Reading an antibody interface with a Nocardia DUF4351 protein

The surface our binder covers is largely helical. It runs from an aromatic-rich stretch near the target's N-terminus, across a basic helix end and its adjoining loop, to an acidic patch near the C-terminus. The target is a DUF4351 domain-containing protein from Nocardia, possibly just one domain of it, and the binder is an antibody Fv.

Target: MTAGTYEYKSEFARRYFNRGQAKGAAEGEAKALLKILRHRFDVPDTIADRVMECTDTQQLDAWTDRALDAETLDEVFGK

Starting binder: VH: QVQLVESGGGLVKPGGSLRLSCAASGFDLFYYFMTWIRQAPGQGLEWVSYINLLSRKIYYADSVKGRFTISRDNAKNSLFLQMNSLRVEDTAVYYCARIRNEASFNVWGQGTTVTVSS VL: DIQMTQSPSSLSASVGDRVTITCRASQSISSYLNWYQQKPGKAPKLLIYAASTLQSGVPSRFSGSGSGTDFTLTISSLQPEDFATYYCQQAYRVSAITFGQGTRLEIK

Folding the sequences together gives this model.
């Protein structure tokens, strides 16, 4: 995770501190990623489900790093 | 209600400088890529500049590179355009806009007028 | 840069007419094409994004089609409030975003 991504996630947390409780680190990270994506894109239910079902926090970190620079959803979830 | 409001336009001589501001209300600028577009009198739309969330990707039209600087201040919920070395051909209404979905500009300000004249 | 050429440059039509405006890109832009409406003295308004997706709040008489290099904006039954200038915009190369020169739609 880049230093710029850390700064963005820190500011995100300050703005949305009381936005529900996650049952684990992966669920909390998935919810944060979806909120970022839904501001910028019309997110299909299939993509929302894929994100929320992910338990791999390294994968969620990678998607979050991409999401901050991506112009399309494919750029977030592509290889 | 979602709104963008530009300010800072005016009359300036060639070679001068102006700083445009774009204030967002009803949404957090924090979440959005932003852009500037201009329109010379009686002319079409010309894209000027583009900035992503972290200011890591910034693009300029060739006609303004090296003279204009886009920036954002998320704490002030504001976008800026610093315009240096202004030329007569920079005369236009300047709009800021919010970006969603495939670089579409889904919210626009009302524009601020820049006139560069001797 | 990707050049966007609109046709026609201007056109006159009557209320109720079906109107078609075209936009051609100098190279393939896939479906990364947006349409805007602008009335005199006002900011542009997004109508269509991704070539064919209608923006929220835009009347269904507006539609977009095409991919690659050739794109069309259609108004199925022209209303008095539709007299405006229309612009296409490519979003394929965001490092150098470009607009078409505009199409002015006037009342006959």
């Amino acid at each position: 995770m880049t230093a710029g991504t850390y700064e963005y996630k820190s500011e995100f947390a300050r703005r949305y501190f009381n936005r529900g409780q996650a049952k684990g680190a992966a669920e909390g990270e998935a919810k944060a990623l979806l909120k970022i994506l839904r501001h910028r894109f019309d997110v299909p239910d299939t993509i929302a489900d894929r994100v929320m079902e992910c338990t791999d926090t390294q994968q969620l970190d990678a998607w979050t790093d991409r999401a901050l620079d991506a112009e399309t959803l494919d750029e977030v979830f592509g290889k | 209600q979602v709104q963008l409001v530009e300010s800072g336009g005016g009359l300036v001589k060639p070679g001068g400088s102006l700083r445009l501001s774009c204030a967002a209300s009803g949404f957090d600028l924090f979440y959005y890529f932003m852009t500037w577009i201009r329109q010379a009198p009686g002319q079409g739309l010309e894209w000027v500049s583009y900035i992503n969330l972290l200011s890591r990707k910034i693009y300029y039209a060739d006609s303004v590179k090296g003279r204009f600087t886009i920036s954002r201040d998320n704490a002030k919920n504001s976008l800026f355009l610093q315009m240096n070395s202004l030329r007569v051909e920079d005369t236009a209404v300047y709009y800021c806009a919010r970006i969603r979905n495939e670089a579409s500009f889904n919210v626009w300000g009302q524009g601020t007028t820049v006139t560069v004249s001797s | 840069d990707i050049q966007m050429t609109q046709s026609p440059s201007s056109l006159s039509a009557s209320v109720g007419d079906r109107v078609t405006i075209t936009c051609r890109a100098s190279q393939s832009i896939s479906s990364y094409l947006n349409w805007y409406q602008q009335k005199p003295g006002k900011a542009p308004k997004l109508l269509i994004y991704a070539a064919s997706t209608l923006q929220s709040g835009v009347p269904s008489r507006f539609s977009g089609s095409g991919s690659g290099t050739d794109f069309t904006l259609t108004i199925s039954s022209l209303q008095p409030e539709d007299f405006a200038t229309y612009y296409c915009q490519q979003a394929y190369r965001v490092s150098a975003i470009t607009f078409g020169q505009g199409t002015r739609l006037e009342i006959k």

Every structure and every change in binding here is computed, not measured. Binder residues are marked HC (heavy chain) or LC (light chain), and unmarked residues are the target's. Numbering runs sequentially along each chain, without an antibody scheme. Each round tests a swap on the best design so far.

1. Q: Is the HC Lys57Arg variant a weaker or stronger partner for the target? A: Weaker, the prediction says. Either side chain rests against Asp69 from CDR-H2, so the local contacts don't explain it. Farther off, HC Asp28 and HC Tyr31 lose touch with Tyr16, which may contribute. Lysine stays.

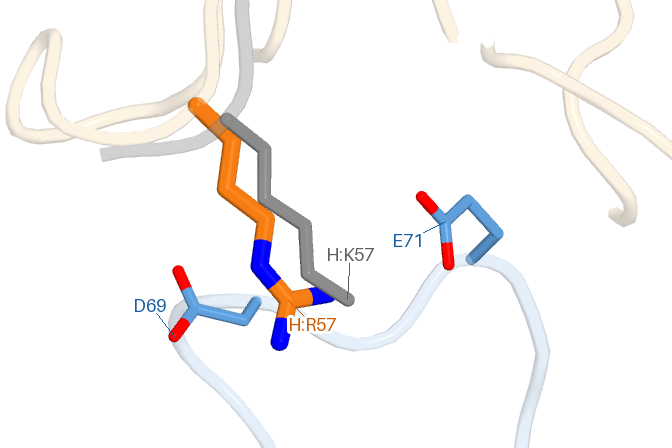
HC Lys57Arg beside Asp69 and Glu71, with the old side chain gray, the new one orange and target residues blue. Each close-up shows one of several predicted models, with close polar atoms joined by dashes; some don't hold up in repeat predictions, and the text doesn't count them.

2. Q: With HC Asp28Ser, does the binder hold the target any differently? A: Not really; predicted binding is about the same. In CDR-H1, aspartate forms a salt bridge with Arg15 and a hydrogen bond to Tyr16, while serine only hydrogen-bonds to Arg15. The charge seems dispensable, but with nothing gained, aspartate stays.

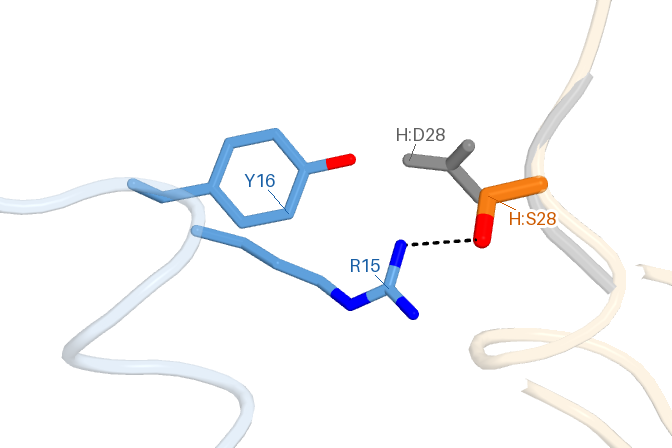
HC Asp28Ser with Arg15 and Tyr16.

3. Q: Does HC Leu53Met affect how the binder binds? A: It seems to: predicted binding improves. This CDR-H2 leucine lies against Tyr8, Arg40 and Leu68, and methionine keeps Tyr8 and Leu68. Nearby, HC Tyr31 gains Lys35, while it and HC Phe30 leave Phe12. Flexible methionine may let these loops settle differently, though its own contacts show no obvious advantage. We carry it forward.

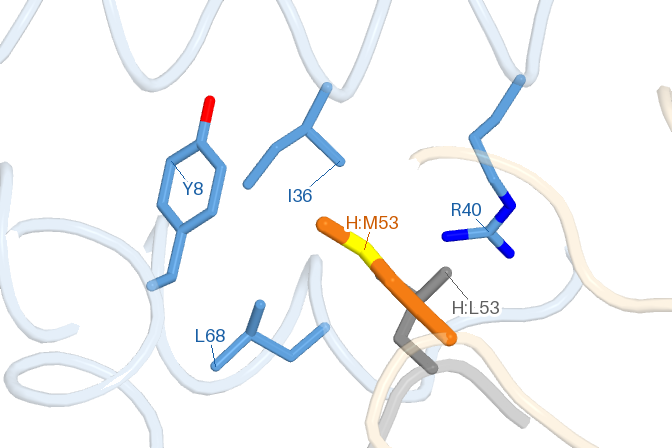
HC Leu53Met among Tyr8, Ile36, Arg40 and Leu68.

4. Q: Before we order HC Phe33Leu, does it hurt binding? A: Yes, predicted binding suffers badly. The CDR-H1 ring spans Arg40, Leu68 and Asp69. Leucine keeps Arg40 and reaches Glu71 but lets go of the others, and a new salt bridge from HC Lys57 to Glu71 doesn't compensate. A broad, flat side chain probably fills this space better, so phenylalanine stays.

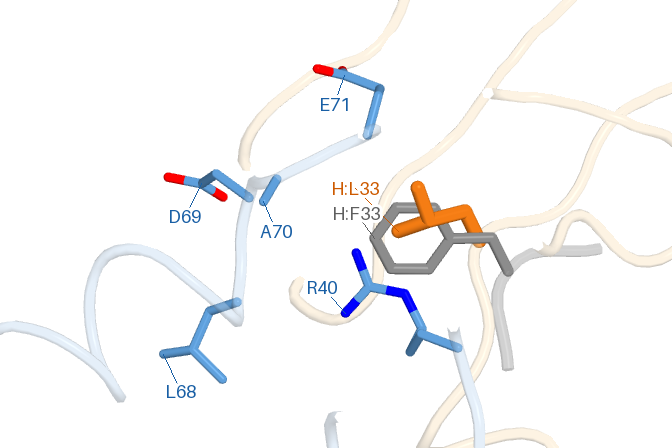
HC Phe33Leu with Arg40, Leu68, Asp69, Ala70 and Glu71.

5. Q: Does HC Leu54Gly improve the fit at the interface? A: No, modelled binding worsens sharply. From CDR-H2, leucine touches Gly4, Glu7 and Leu68, whereas glycine makes no lasting contact. Removing the side chain likely uncovers nonpolar surface and may loosen the loop. We keep leucine.

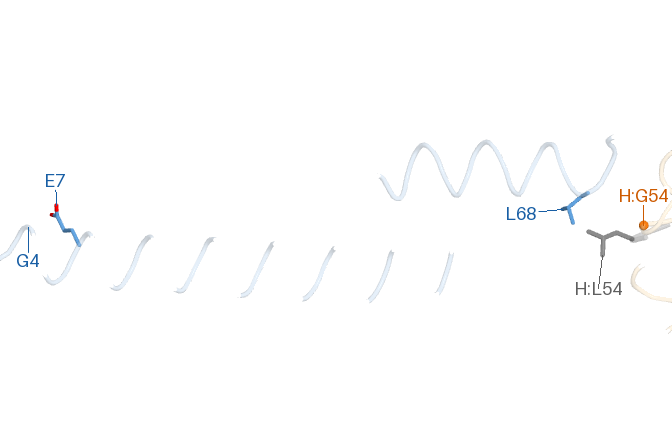
HC Leu54Gly near Gly4, Glu7 and Leu68.

6. Q: Does HC Met53Ile make a weaker or stronger partner? A: Neither, by prediction. Isoleucine gives up Tyr8 but keeps Leu68, as every residue tried here does. Since it matches methionine where leucine falls short, hydrophobicity alone cannot explain the preference. Methionine remains.

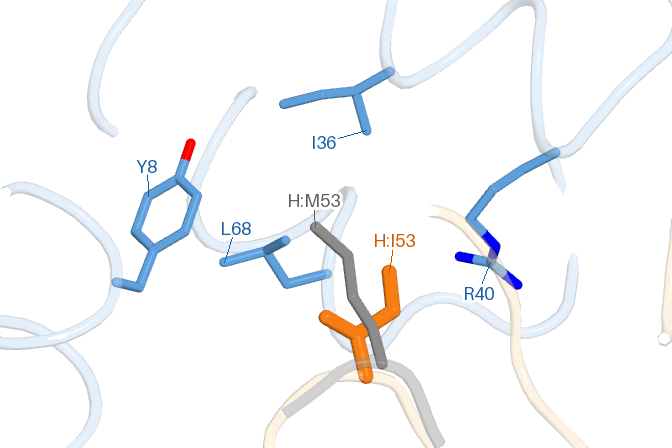
HC Met53Ile among Tyr8, Ile36, Arg40 and Leu68.

7. Q: If we swap in HC Tyr31Met, does the grip change? A: Yes, the binder is predicted to lose some hold. This CDR-H1 tyrosine nestles among Tyr8, Tyr16, Lys35, Ile36 and His39. Methionine touches much the same set, trading Tyr8 for Phe12, but hydrogen bonds to His39, Glu71 and Asp42 disappear elsewhere. A rigid ring may brace the interface better, and tyrosine stays.

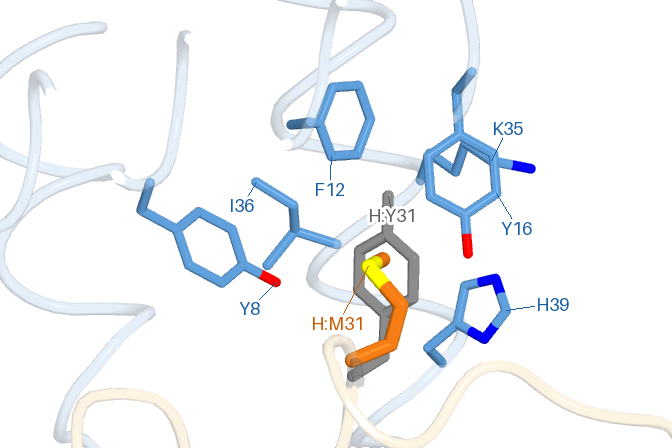
HC Tyr31Met with Tyr8, Phe12, Tyr16, Lys35, Ile36 and His39.

8. Q: Does HC Glu102Arg have any effect on binding? A: It seems to: computed binding strengthens. In CDR-H3, glutamate touches Thr72 and makes a backbone hydrogen bond with Glu71, placing a negative charge beside an acidic patch. Arginine loses that bond but lies along both residues and forms a salt bridge with Glu75. Matching the charge plausibly outweighs this loss and those of hydrogen bonds to His39 and Asp42. Arginine joins HC Met53 in the best design so far.

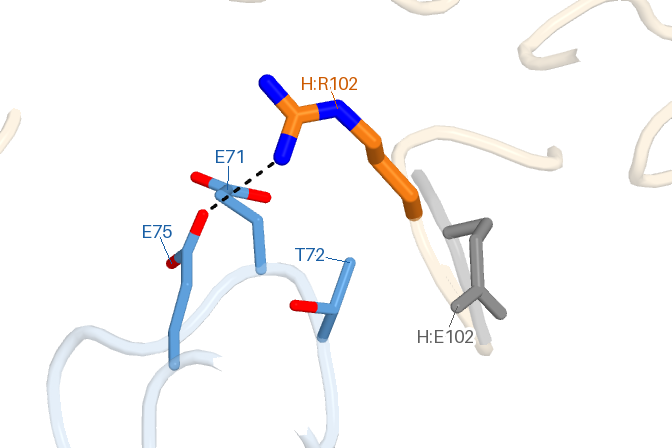
HC Glu102Arg beside Glu71, Thr72 and Glu75.

9. Q: Would ordering HC Tyr31Trp cost us any binding? A: Yes, binding is expected to suffer. In the current design, tyrosine also hydrogen-bonds to Tyr16. Tryptophan still touches Tyr16, Ile36 and His39 but loses that bond and the Lys35 contact, while HC Met53 slips off Ile36. An aromatic ring alone is apparently not enough, so we keep tyrosine.

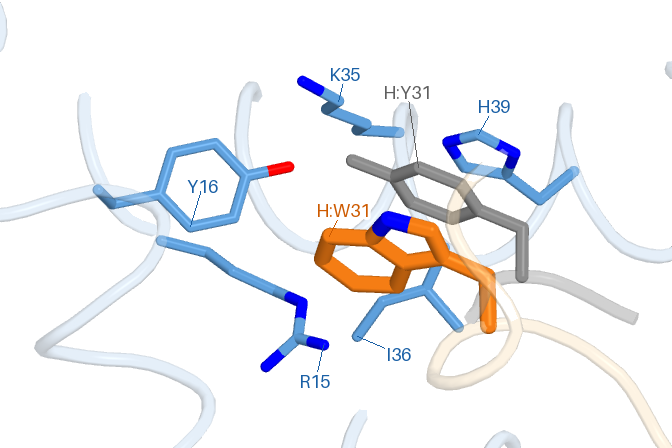
HC Tyr31Trp with Arg15, Tyr16, Lys35, Ile36 and His39.

10. Q: Does LC Tyr32His make the surfaces more complementary? A: No, predicted binding worsens. The CDR-L1 tyrosine leans on Thr72, which the smaller histidine only grazes. HC Arg102 also loses Glu71 and its salt bridge with Glu75, suggesting that tyrosine helps position it. Tyrosine is retained.

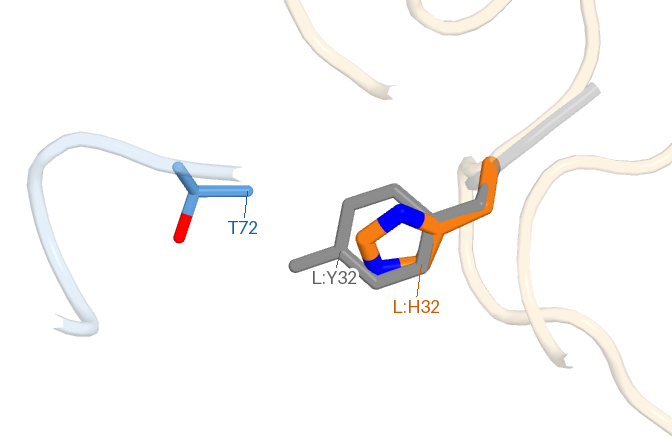
LC Tyr32His next to Thr72.

11. Q: Is the HC Phe33His variant a weaker or stronger partner? A: Much weaker, in the model. Histidine hydrogen-bonds to Arg40, Glu71 and the Leu68 backbone, yet gives up phenylalanine's packing against Leu68, Ala70 and Glu71. As with leucine, lost coverage is the likely cost, and new hydrogen bonds may barely repay stripping water from a polar ring. Phenylalanine stays.

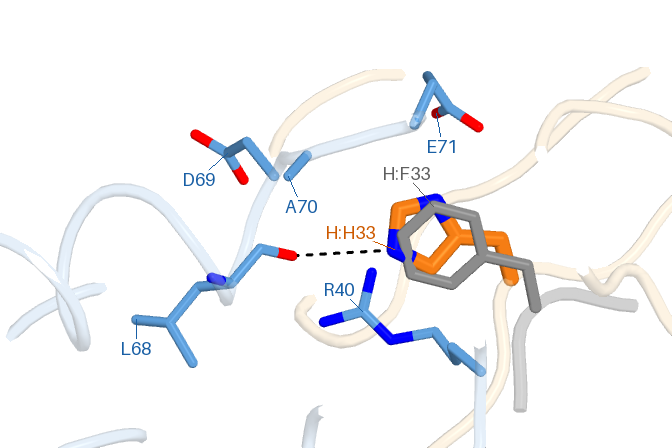
HC Phe33His with Arg40, Leu68, Asp69, Ala70 and Glu71.

12. Q: With LC Tyr49Arg, does the binder hold on any differently? A: Not really; the prediction is much as before. This framework position trades a hydrogen bond to Asp42 for a salt bridge, while LC Tyr32 loses Thr72. Either polar partner seems to suit Asp42, so an added charge pair need not be a gain. We stay with tyrosine.

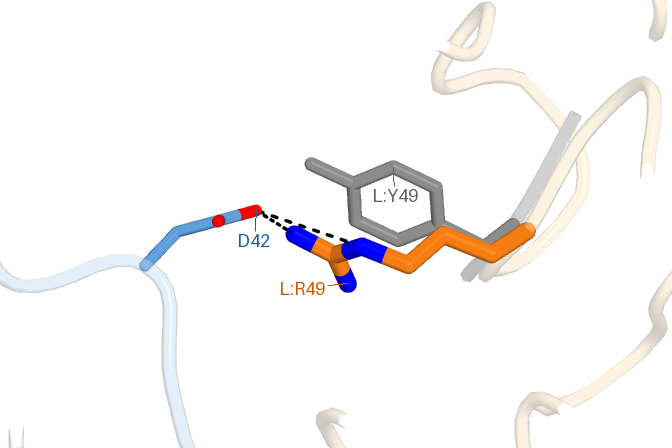
LC Tyr49Arg next to Asp42.

13. Q: Does HC Tyr31Leu affect binding? A: It seems to: modelled binding weakens. Leucine touches Phe12, Tyr16 and His39, but loses Lys35, Ile36 and the hydrogen bond to Tyr16. HC Asp28 and HC Phe30 pick up contacts without making up the difference. Leucine probably lacks the reach and shape for this site, and tyrosine remains.

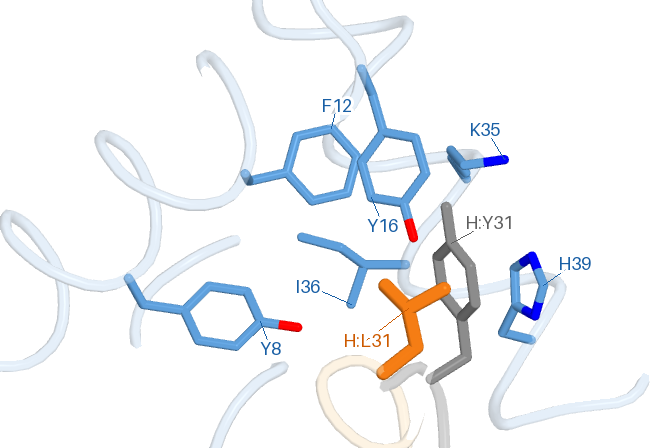
HC Tyr31Leu with Tyr8, Phe12, Tyr16, Lys35, Ile36 and His39.

14. Q: Before HC Arg100Tyr goes on the order sheet, does it hurt binding? A: Yes, predicted binding falls steeply. This CDR-H3 arginine hydrogen-bonds to the backbone of Arg38, His39 and Phe41 and forms a salt bridge with Asp42. Tyrosine still lies against Arg40 and Phe41 and hydrogen-bonds to Asp42, but cannot reproduce that network, and HC Arg102 loses Glu75. Backbone carbonyls at a helix end likely favor arginine's positive, donor-rich tip. Arginine stays.

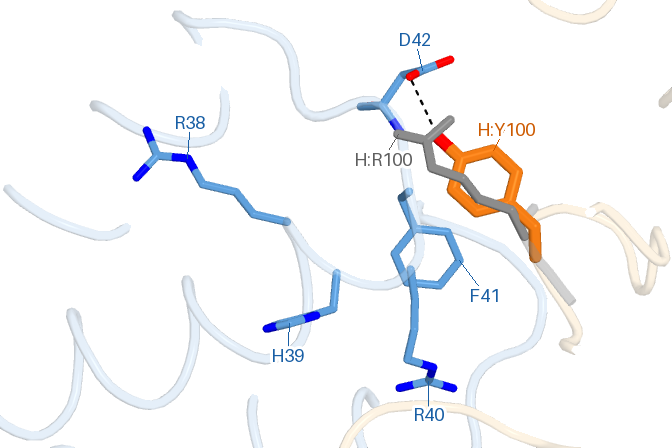
HC Arg100Tyr with Arg38, His39, Arg40, Phe41 and Asp42.

15. Q: Does HC Tyr31Ser improve complementarity? A: No, computed binding gets far worse. Serine hydrogen-bonds to Tyr16 and His39, but its packing shrinks to His39 alone. It falls further than the bulkier replacements, suggesting that a hydroxyl counts for little without a side chain that fills the site. We keep tyrosine.

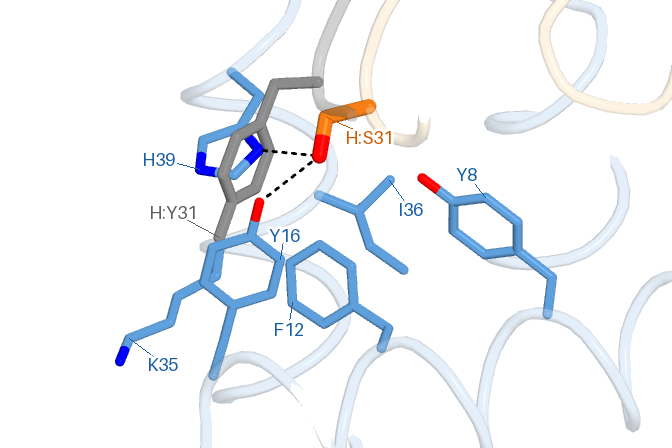
HC Tyr31Ser with Tyr8, Phe12, Tyr16, Lys35, Ile36 and His39.

16. Q: Does HC Arg100Glu give a weaker or stronger partner? A: Far weaker, the model suggests. Glutamate makes no persistent contact, and neighboring HC Asn101 loses its backbone hydrogen bond with Arg40. A carboxylate cannot donate to backbone carbonyls and probably repels Asp42. Like tyrosine, it lacks arginine's charged donor group, so arginine remains.

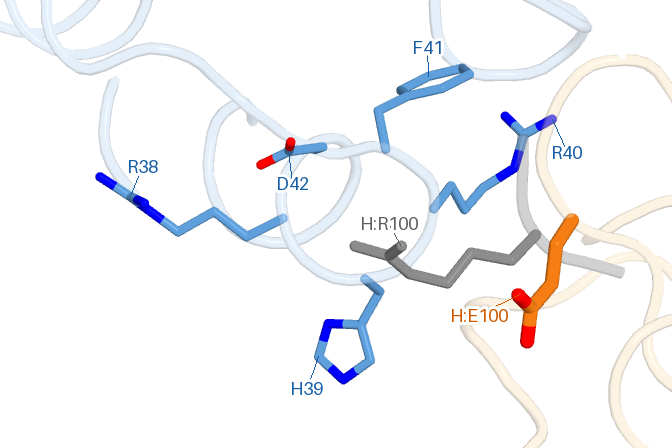
HC Arg100Glu with Arg38, His39, Arg40, Phe41 and Asp42.

The best design overall carries HC Leu53Met/Glu102Arg. It is predicted to bind far better than the start, with a confidently modelled interface.

Final binder: VH: QVQLVESGGGLVKPGGSLRLSCAASGFDLFYYFMTWIRQAPGQGLEWVSYINMLSRKIYYADSVKGRFTISRDNAKNSLFLQMNSLRVEDTAVYYCARIRNRASFNVWGQGTTVTVSS VL: DIQMTQSPSSLSASVGDRVTITCRASQSISSYLNWYQQKPGKAPKLLIYAASTLQSGVPSRFSGSGSGTDFTLTISSLQPEDFATYYCQQAYRVSAITFGQGTRLEIK

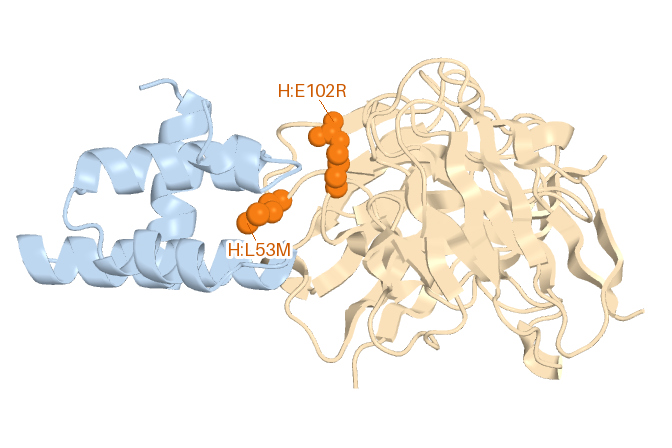
The whole final complex, with the target pale blue, the binder pale orange and side chains that differ from the start as orange spheres.

So what does this target want? The predictions favor HC Arg100 at the helix end beside Asp42, and HC Arg102 facing Glu71 and Glu75, with LC Tyr32 on Thr72. They favor well-fitted rings: HC Phe33 across Arg40 and the Leu68 to Glu71 stretch, and HC Tyr31 among Tyr16, Lys35, Ile36 and His39. In CDR-H2 they prefer methionine or isoleucine at HC 53, leucine over glycine at HC 54, and lysine over arginine at HC 57. HC 28 tolerates serine and LC 49 tolerates arginine. The predictions argue against acidic side chains at HC 100 or HC 102, against even bulky substitutes for HC Tyr31, and against trading snug packing for small polar groups, however many hydrogen bonds those offer.